User: What surface does this antibody Fv cover on its target, a carboxypeptidase regulatory-like domain-containing protein from a Planctomycetaceae bacterium?

Target: MLTLLHFLFVFGCGIRVGEVSGTVTIHGEPAPEGLRVMFQSKDSDAETIFANTGVGGRYQLIHRSGKKGIEPGTYLVSIDFWGEGAFLPPELAKVEIPKKYRDGNSSLTCTVPSGGTVFDIAIE

Starting binder: VH: EVQLQQPGPVLVKPGASVRMSCKASGYISSISYDNWVKQSHGKSLEWIGIIDPRSGYTKYNQKFKGKATLTVDTSSSTAYMELNSLTSEDSAVYYCTRDVLPEGYPDGEDYWGQGTSVTVSS VL: DVVLTQTPLSLPVNIGDQASISCKSTKSLRRSKNFYNLDWYLQKPGQSPQLLIYLASFRASGVPDRFSGSGSGTDFTLKISRVEAEDLGVYYCFQTRSPYTFGSGTKLEIK

This is the structural model for those sequences.
């Protein structure tokens, strides 16, 4: 059984992930749906993963392989918005995110263990 | 299961208008956007416009402003597109498509209708 | 308007081959430091288009990992590591920097 598991580990070797979820709030209120959260790996693999907020400002990360979560490690966390030219309904167009939370400026850090974590983001 | 139902083929005369529907079934709980796409025979896809079904807010490709009008009926989960002043250049398959933004990995799921074939012929 | 130029227009392959499709944009599609407004669609014969890749490199739900997207700025590539029969059809790149536009298409077909 253990030997078979070792062979399955070799043949079915997918990316090991820790599940990450959380809630984004803006001034204590849930963020609107469609606000984009980004996790950029600080490790040498240079992987970036993102998710949109859903109902109640909730988000969860999905690895590029389709697995729920991201590789364990340390990540720089930022908020991104659809950028120039994107369709923005009025409720999203009104959202202002301070530069210190945006892609390229953020100092938020999340360490993801193999067992996963919850990482809430409070925008003030 | 999410499905987008579009009507079957229509034949119309030049100068007329056509209004086609796109009825969604199977979900309501997520923010979503309806897009409309034109595909002329043997040609690439052209984006017509987008509508937020909750607010009715729209944005159009400039090429289709004045040609296409997008609306929604939220009570029936149905989006509509009207094409006016039809010419032979409007003969095409018209798709509706919906981007669903669920919690988590939202841009990874979209749904397409089977398309409505419009033929403009005298 | 942003013009997307795909190459090749026709790509004959054998089952099991690698395939690579290029999409070049007349404008940068950079949304932010790390994101690009470029999607890939597959339209199989007689079917509606289906999303494969979004934001240049993220696979849509249920898309096999033999599909990968890459690129930045104005130059983007879709790769299929091992072509299967179900992969045959026309591939379109699509940019979401308004007004949205599709590429001209690349037909992946059996030699």
């Amino acid at each position: 059984m253990l030997t078979l598991l070792h062979f399955l580990f070799v043949f079915g070797c997918g990316i090991r992930v820790g599940e990450v979820s959380g809630t984004v709030t803006i001034h204590g209120e849930p963020a609107p749906e469609g606000l984009r959260v980004m996790f950029q790996s600080k490790d040498s693999d240079a992987e970036t993963i993102f998710a949109n907020t859903g109902v109640g400002g909730r988000y969860q990360l999905i690895h590029r392989s389709g697995k729920k979560g991201i590789e364990p490690g340390t990540y720089l966390v930022s908020i991104d918005f659809w950028g120039e030219g994107a369709f923005l309904p009025p409720e999203l167009a009104k959202v202002e995110i301070p530069k210190k939370y945006r892609d390229g400026n953020s100092s938020l850090t999340c360490t993801v263990p193999s067992g996963g974590t919850v990482f809430d983001i409070a925008i003030e | 299961e999410v499905q987008l139902q579009q009507p079957g083929p229509v034949l119309v005369k030049p100068g007329a208008s056509v209004r086609m529907s796109c009825k969604a079934s199977g979900y309501i709980s997520s923010i979503s956007y309806d897009n409309w796409v034109k595909q002329s025979h043997g040609k690439s896809l052209e984006w017509i416009g987008i509508i937020d079904p909750r607010s009715g807010y729209t944005k159009y490709n400039q090429k289709f402003k004045g040609k296409a009008t997008l609306t929604v009926d939220t009570s029936s989960s149905t989006a509509y597109m009207e094409l006016n002043s039809l010419t032979s250049e409007d003969s095409a398959v018209y798709y509706c498509t919906r981007d669903v933004l669920p919690e988590g990995y939202p841009d990874g799921e979209d749904y397409w209708g089977q398309g409505t074939s419009v033929t403009v012929s005298s | 308007d942003v013009v997307l130029t795909q190459t090749p227009l026709s790509l004959p392959v054998n089952i099991g081959d690698q395939a690579s499709i290029s999409c070049k944009s007349t404008k940068s599609l950079r949304r932010s430091k790390n994101f690009y407004n470029l999607d890939w669609y597959l339209q199989k014969p007689g079917q509606s288009p289906q999303l494969l890749i979004y934001l240049a490199s993220f696979r849509a739900s249920g898309v096999p990992d033999r599909f990968s997207g890459s690129g930045s700025g104005t130059d983007f590539t879709l790769k299929i590591s091992r072509v299967e029969a179900e992969d045959l059809g026309v591939y379109y790149c699509f940019q979401t920097r308004s007004p949205y536009t599709f590429g001209s298409g690349t037909k992946l077909e059996i030699k």

Expert: It covers strands bearing R36, F50 and R58, nearby loops, and the stretch from E84 to P90. All structures and outcomes here are computed by comparing predicted interfaces, not measured. Binder residues carry H: or L:, target residues have no prefix, and numbering is sequential along each chain.

User: H:I31 rests against E33, and H:D52 against F87, near the like-charged E91. Does H:I31->F/H:D52->N make a weaker binder?

Expert: Yes, a weaker one is predicted, so the parent stays. The model cannot place this candidate reliably, which leaves the responsible mutation unclear.

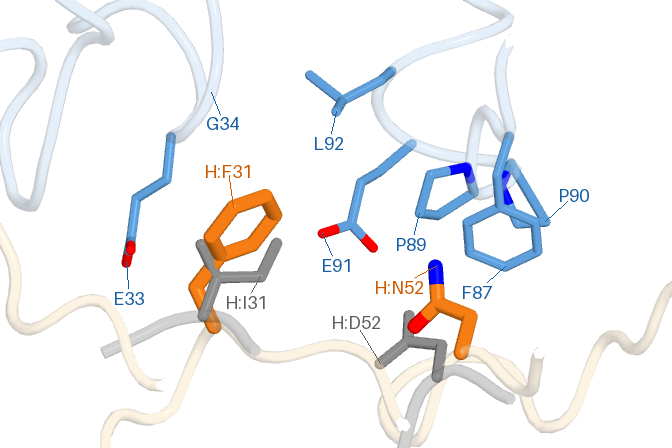
H:I31->F/H:D52->N overlaid on the parent's pose near E33, F87 and E91, with old side chains gray, new ones orange and target residues blue. These views use one predicted model apiece and draw its polar contacts as dashes; the text goes by what most predictions agree on, which may be fewer bonds.

User: L:N34 grazes Q40 and D103. What happens with L:N34->G?

Expert: Predicted binding is roughly unchanged, and the parent stays. Glycine makes no lasting contact, suggesting the asparagine contributes little here.

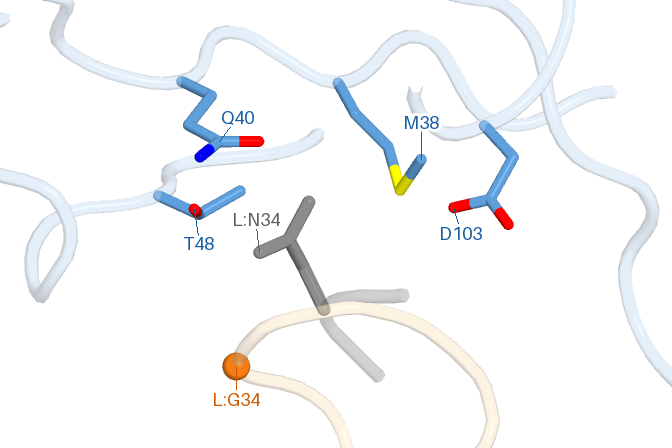
L:N34->G near Q40 and D103.

User: H:I31 touches E33, H:D107 salt-bridges R36, and L:S57 has no stable contact. Does H:I31->N/H:D107->S/L:S57->Y improve binding?

Expert: No, it is predicted on a par and is not kept. H:N31 meets E33 and G34, H:S107 hydrogen-bonds to the F50 backbone, and L:Y57 finds no partner. Elsewhere, contacts form with N52 and D103 while one with I62 goes, so gains and losses may cancel.

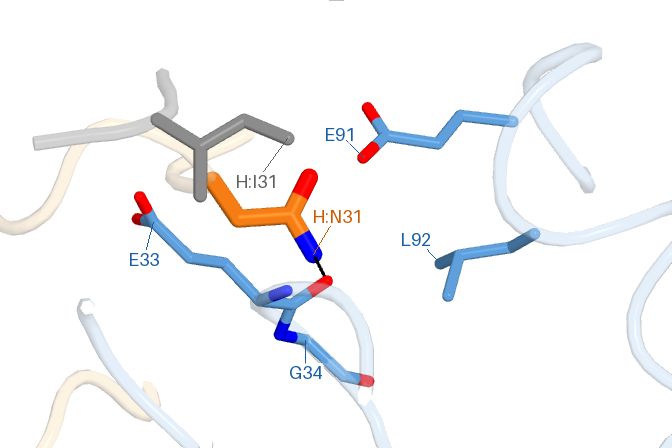
H:I31->N near E33 and G34.

User: H:S30 brushes E33, H:Y105 lies against I62, and L:R97 pairs with E84. Which way does H:S30->T/H:Y105->L/L:R97->N move binding?

Expert: It stays put in the prediction, so the parent remains. H:T30 still brushes E33, H:L105 only skims F50 and I62, and L:N97 settles against G85. Neither the tyrosine's packing nor the E84 salt bridge looks essential.

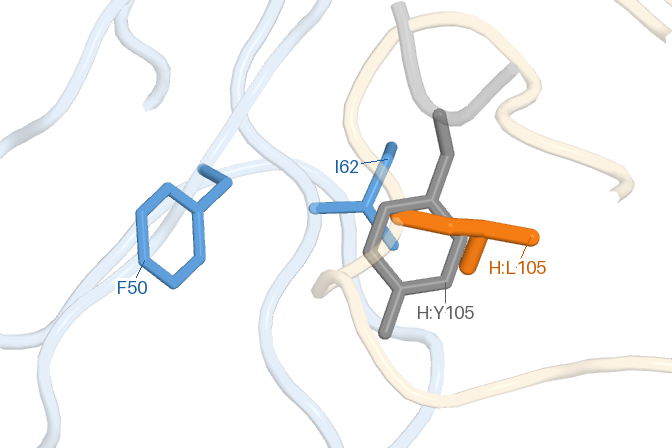
H:Y105->L near F50 and I62.

User: L:R31 sits near the like-charged R36, while H:S30 and L:N34 touch the target only lightly. Is H:S30->E/L:R31->W/L:N34->S harmful or helpful?

Expert: Neither, by prediction, and it is set aside. L:W31 lies along F81 to E84, L:S34 hydrogen-bonds to D103, and H:E30 makes no firm contact. The heavy chain's salt bridges to R36 and R58 disappear, perhaps offsetting the new contacts.

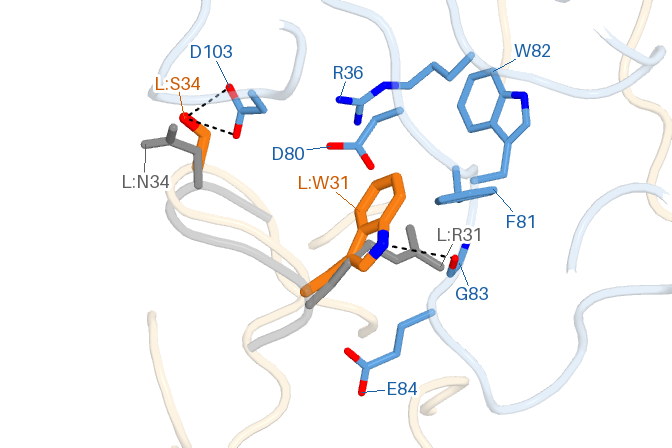
L:R31->W/L:N34->S near R36, W82 and D103, with the parent overlaid on the new pose.

User: Does L:R97->Y, replacing the salt-bridge partner of E84, weaken the binder?

Expert: It is predicted to be equivalent, leaving the parent in place. Tyrosine just reaches G85 and A86, L:R31 picks up G83, and the bridge to R58 lapses. Again the E84 pairing seems dispensable, as exposed salt bridges often are.

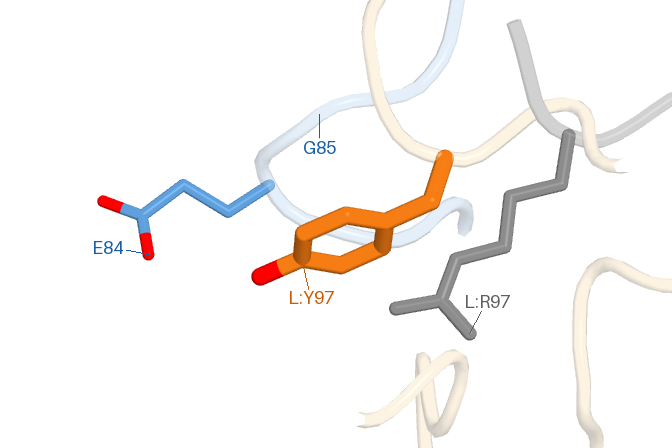
L:R97->Y near E84 and G85.

User: H:E103 contacts G54 and Y59 and salt-bridges R58. What happens with H:E103->M?

Expert: Little changes in predicted binding, and the parent stays. Methionine holds no consistent contact, and H:D52 leaves F87. The glutamate's contacts apparently add little overall.

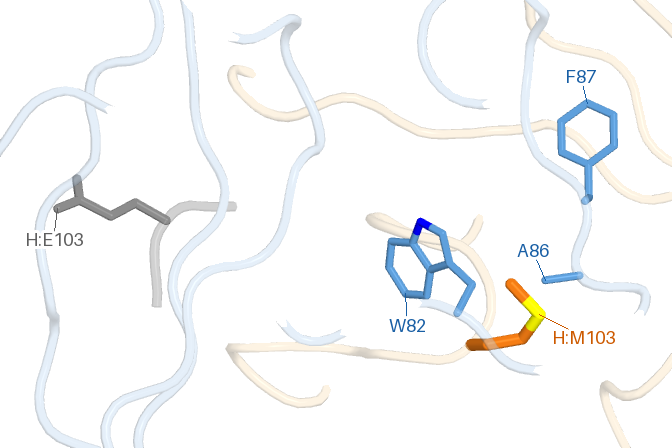
H:E103->M with W82, A86 and F87, the parent overlaid on the new pose.

User: H:S30 skims E33, and L:S32 skims D80 and D103. Is H:S30->T/L:S32->G an improvement?

Expert: No, computed binding is level, so it is dropped. H:T30 drifts off the target and L:G32 grazes D103. Packing appears at T48, F50 and G104, while the R58 bridge goes. Both serines seem peripheral.

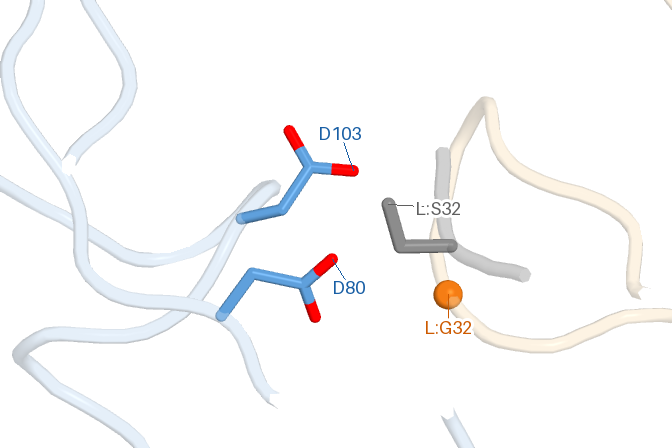
L:S32->G near D80 and D103.

User: In which direction does H:E103->I, at the position pairing with R58, move binding?

Expert: Neither way, the model says, and the parent stands. Isoleucine retains only G54, while L:F58 gains T48. As with methionine, the negative charge appears optional.

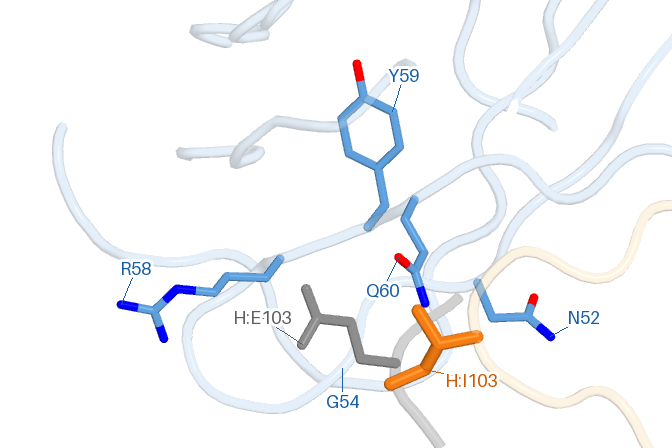
H:E103->I near G54, R58 and Y59.

User: Is H:D107->S on its own, replacing the aspartate paired with R36, harmful or helpful?

Expert: Helpful, by prediction, and it becomes the parent. Serine hydrogen-bonds to R36 and rests on F50, while L:F35 gains D103 and L:F58 gains T48. A small polar group may let this region fit more closely, though the same mutation brings no net gain in the earlier triple candidate.

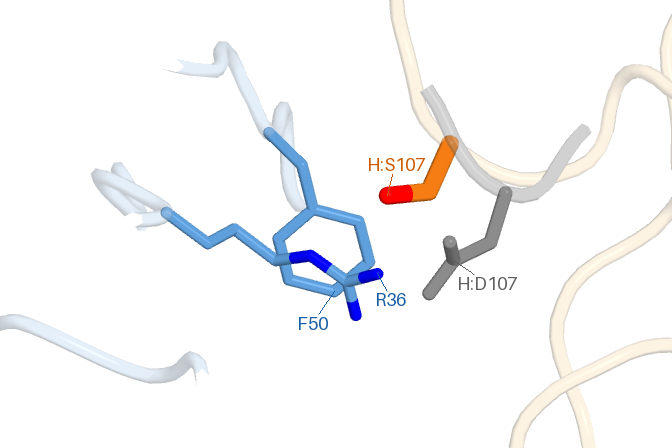
H:D107->S near R36 and F50, with the parent overlaid on the new pose.

User: H:I31 now lies against E33 and G34. Does H:I31->R make a weaker binder?

Expert: No, a stronger one is predicted, and it is carried forward. Arginine keeps the E33 contact and salt-bridges E91. Its reach and positive charge probably suit this acidic patch, offering something that isoleucine, phenylalanine and asparagine cannot.

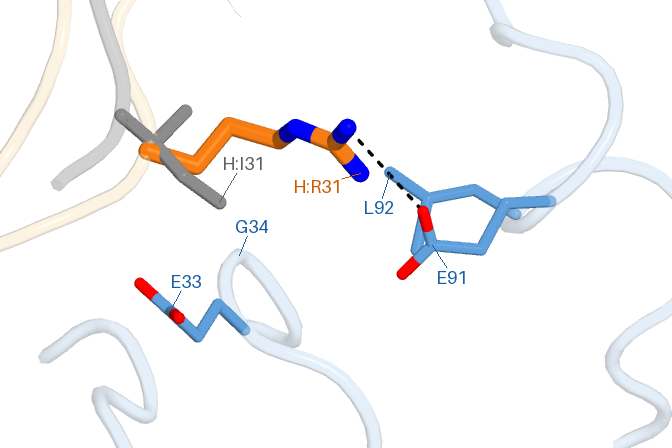
H:I31->R near E33 and E91.

User: H:Y33 sits against F87 and P89. What happens with H:Y33->D?

Expert: Predicted binding gets much weaker, so the parent stays. No dependable pose emerges. The likely cause is swapping an aromatic ring for a short, charged group that is costly to bury against nonpolar residues.

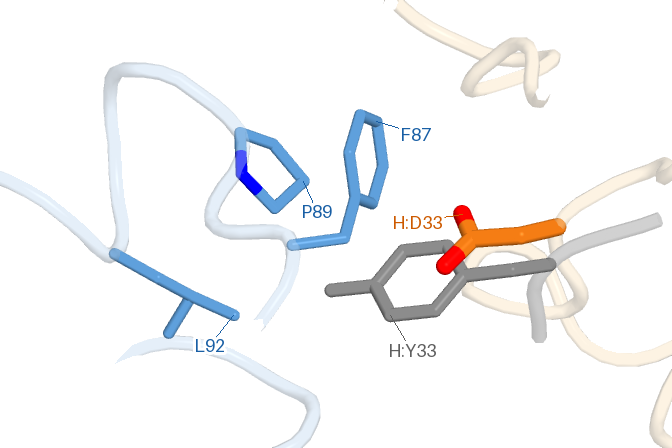
H:Y33->D near F87 and P89.

User: H:P102 brushes N52, H:S107 rests on F50, and L:S98 shares a backbone hydrogen bond with G85. Does H:P102->E/H:S107->D/L:S98->G improve on the parent?

Expert: Yes, predicted binding improves, and all three are kept. H:E102 still brushes N52, the restored H:D107 bridges R36 while keeping F50, and L:G98 just touches A86. Backbone hydrogen bonds with R64 and E84 go, but H:Y33 and H:D99 now meet W82, and H:L101 meets G34. That packing may explain the gain, though no single mutation can be credited.

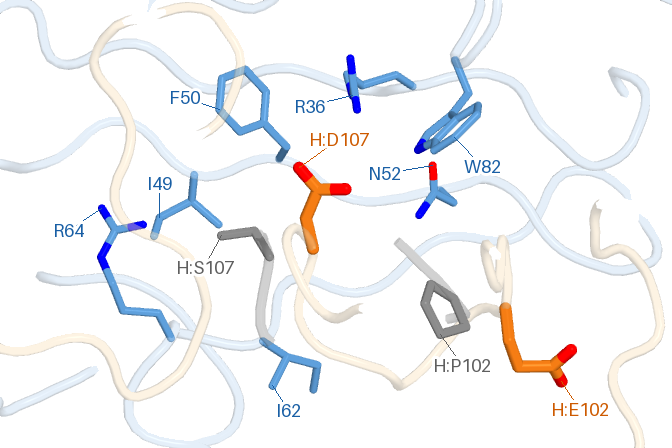
H:S107->D/H:P102->E near R36, F50, N52 and W82.

User: H:R54 salt-bridges E33, and H:D99 lies against W82. Which way does H:R54->K/H:D99->I move binding?

Expert: Upward in the prediction, making this the parent. Lysine preserves the E33 bridge, isoleucine sits against W82, and H:Y57 adds L88. A hydrocarbon side chain plausibly suits the tryptophan better than a carboxylate does, but neither mutation is tested alone.

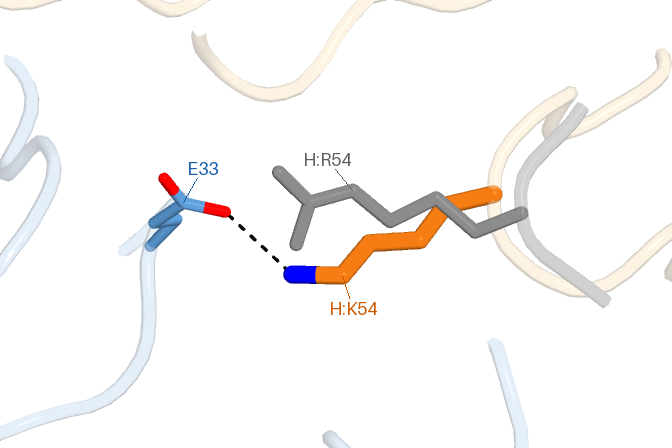
H:R54->K near E33.

User: H:I50 contacts W82 and F87, H:Y57 spans F87 to P90, and L:G98 grazes A86. Is H:I50->L/H:Y57->W/L:G98->A harmful or helpful?

Expert: Very harmful, by prediction, so the parent is retained. The binder shifts, and H:L50, H:Y33 and H:I99 all lose W82, while H:W57 misses P90. New contacts, including L:A98 with G85 and F87 and H:E102 with W82, evidently do not compensate. Shape seems to matter as well as hydrophobicity, though the blame cannot be divided.

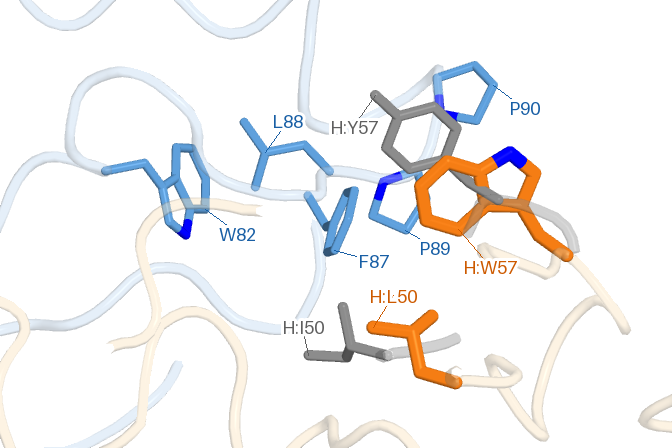
H:Y57->W/H:I50->L near W82, F87 and P90.

User: Which design is best overall?

Expert: It carries H:I31->R/H:R54->K/H:D99->I/H:P102->E/L:S98->G, with H:D107 back as it begins. It is predicted to bind far better than the start, with a confidently modelled interface.

Its sequence: VH: EVQLQQPGPVLVKPGASVRMSCKASGYISSRSYDNWVKQSHGKSLEWIGIIDPKSGYTKYNQKFKGKATLTVDTSSSTAYMELNSLTSEDSAVYYCTRIVLEEGYPDGEDYWGQGTSVTVSS VL: DVVLTQTPLSLPVNIGDQASISCKSTKSLRRSKNFYNLDWYLQKPGQSPQLLIYLASFRASGVPDRFSGSGSGTDFTLKISRVEAEDLGVYYCFQTRGPYTFGSGTKLEIK

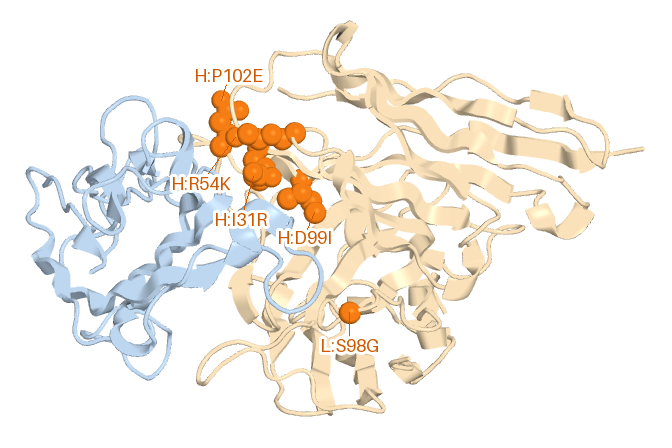
The final complex, with the target pale blue, the binder pale orange and side chains that differ from the start as orange spheres.

User: What does this target want from a binder?

Expert: The predictions favor closely fitted nonpolar packing on W82 and F87 to P90, supplied by aromatic H:Y33 and H:Y57 and aliphatic H:I50, H:I99 and H:L101. They favor positive charges at H:R31 and H:K54, facing E91 and E33. On the strands, L:F35, L:Y54, L:L55 and L:F58 surround F50, while L:S32 to L:F35 meet D103. A small polar or acidic residue at H:107 suits R36, depending on its neighbors. The salt bridges to R58 and E84 look optional. The predictions disfavor an acid in place of H:Y33, the H:I31->F/H:D52->N pair, and reshaping H:I50, H:Y57 and L:G98 together around F87.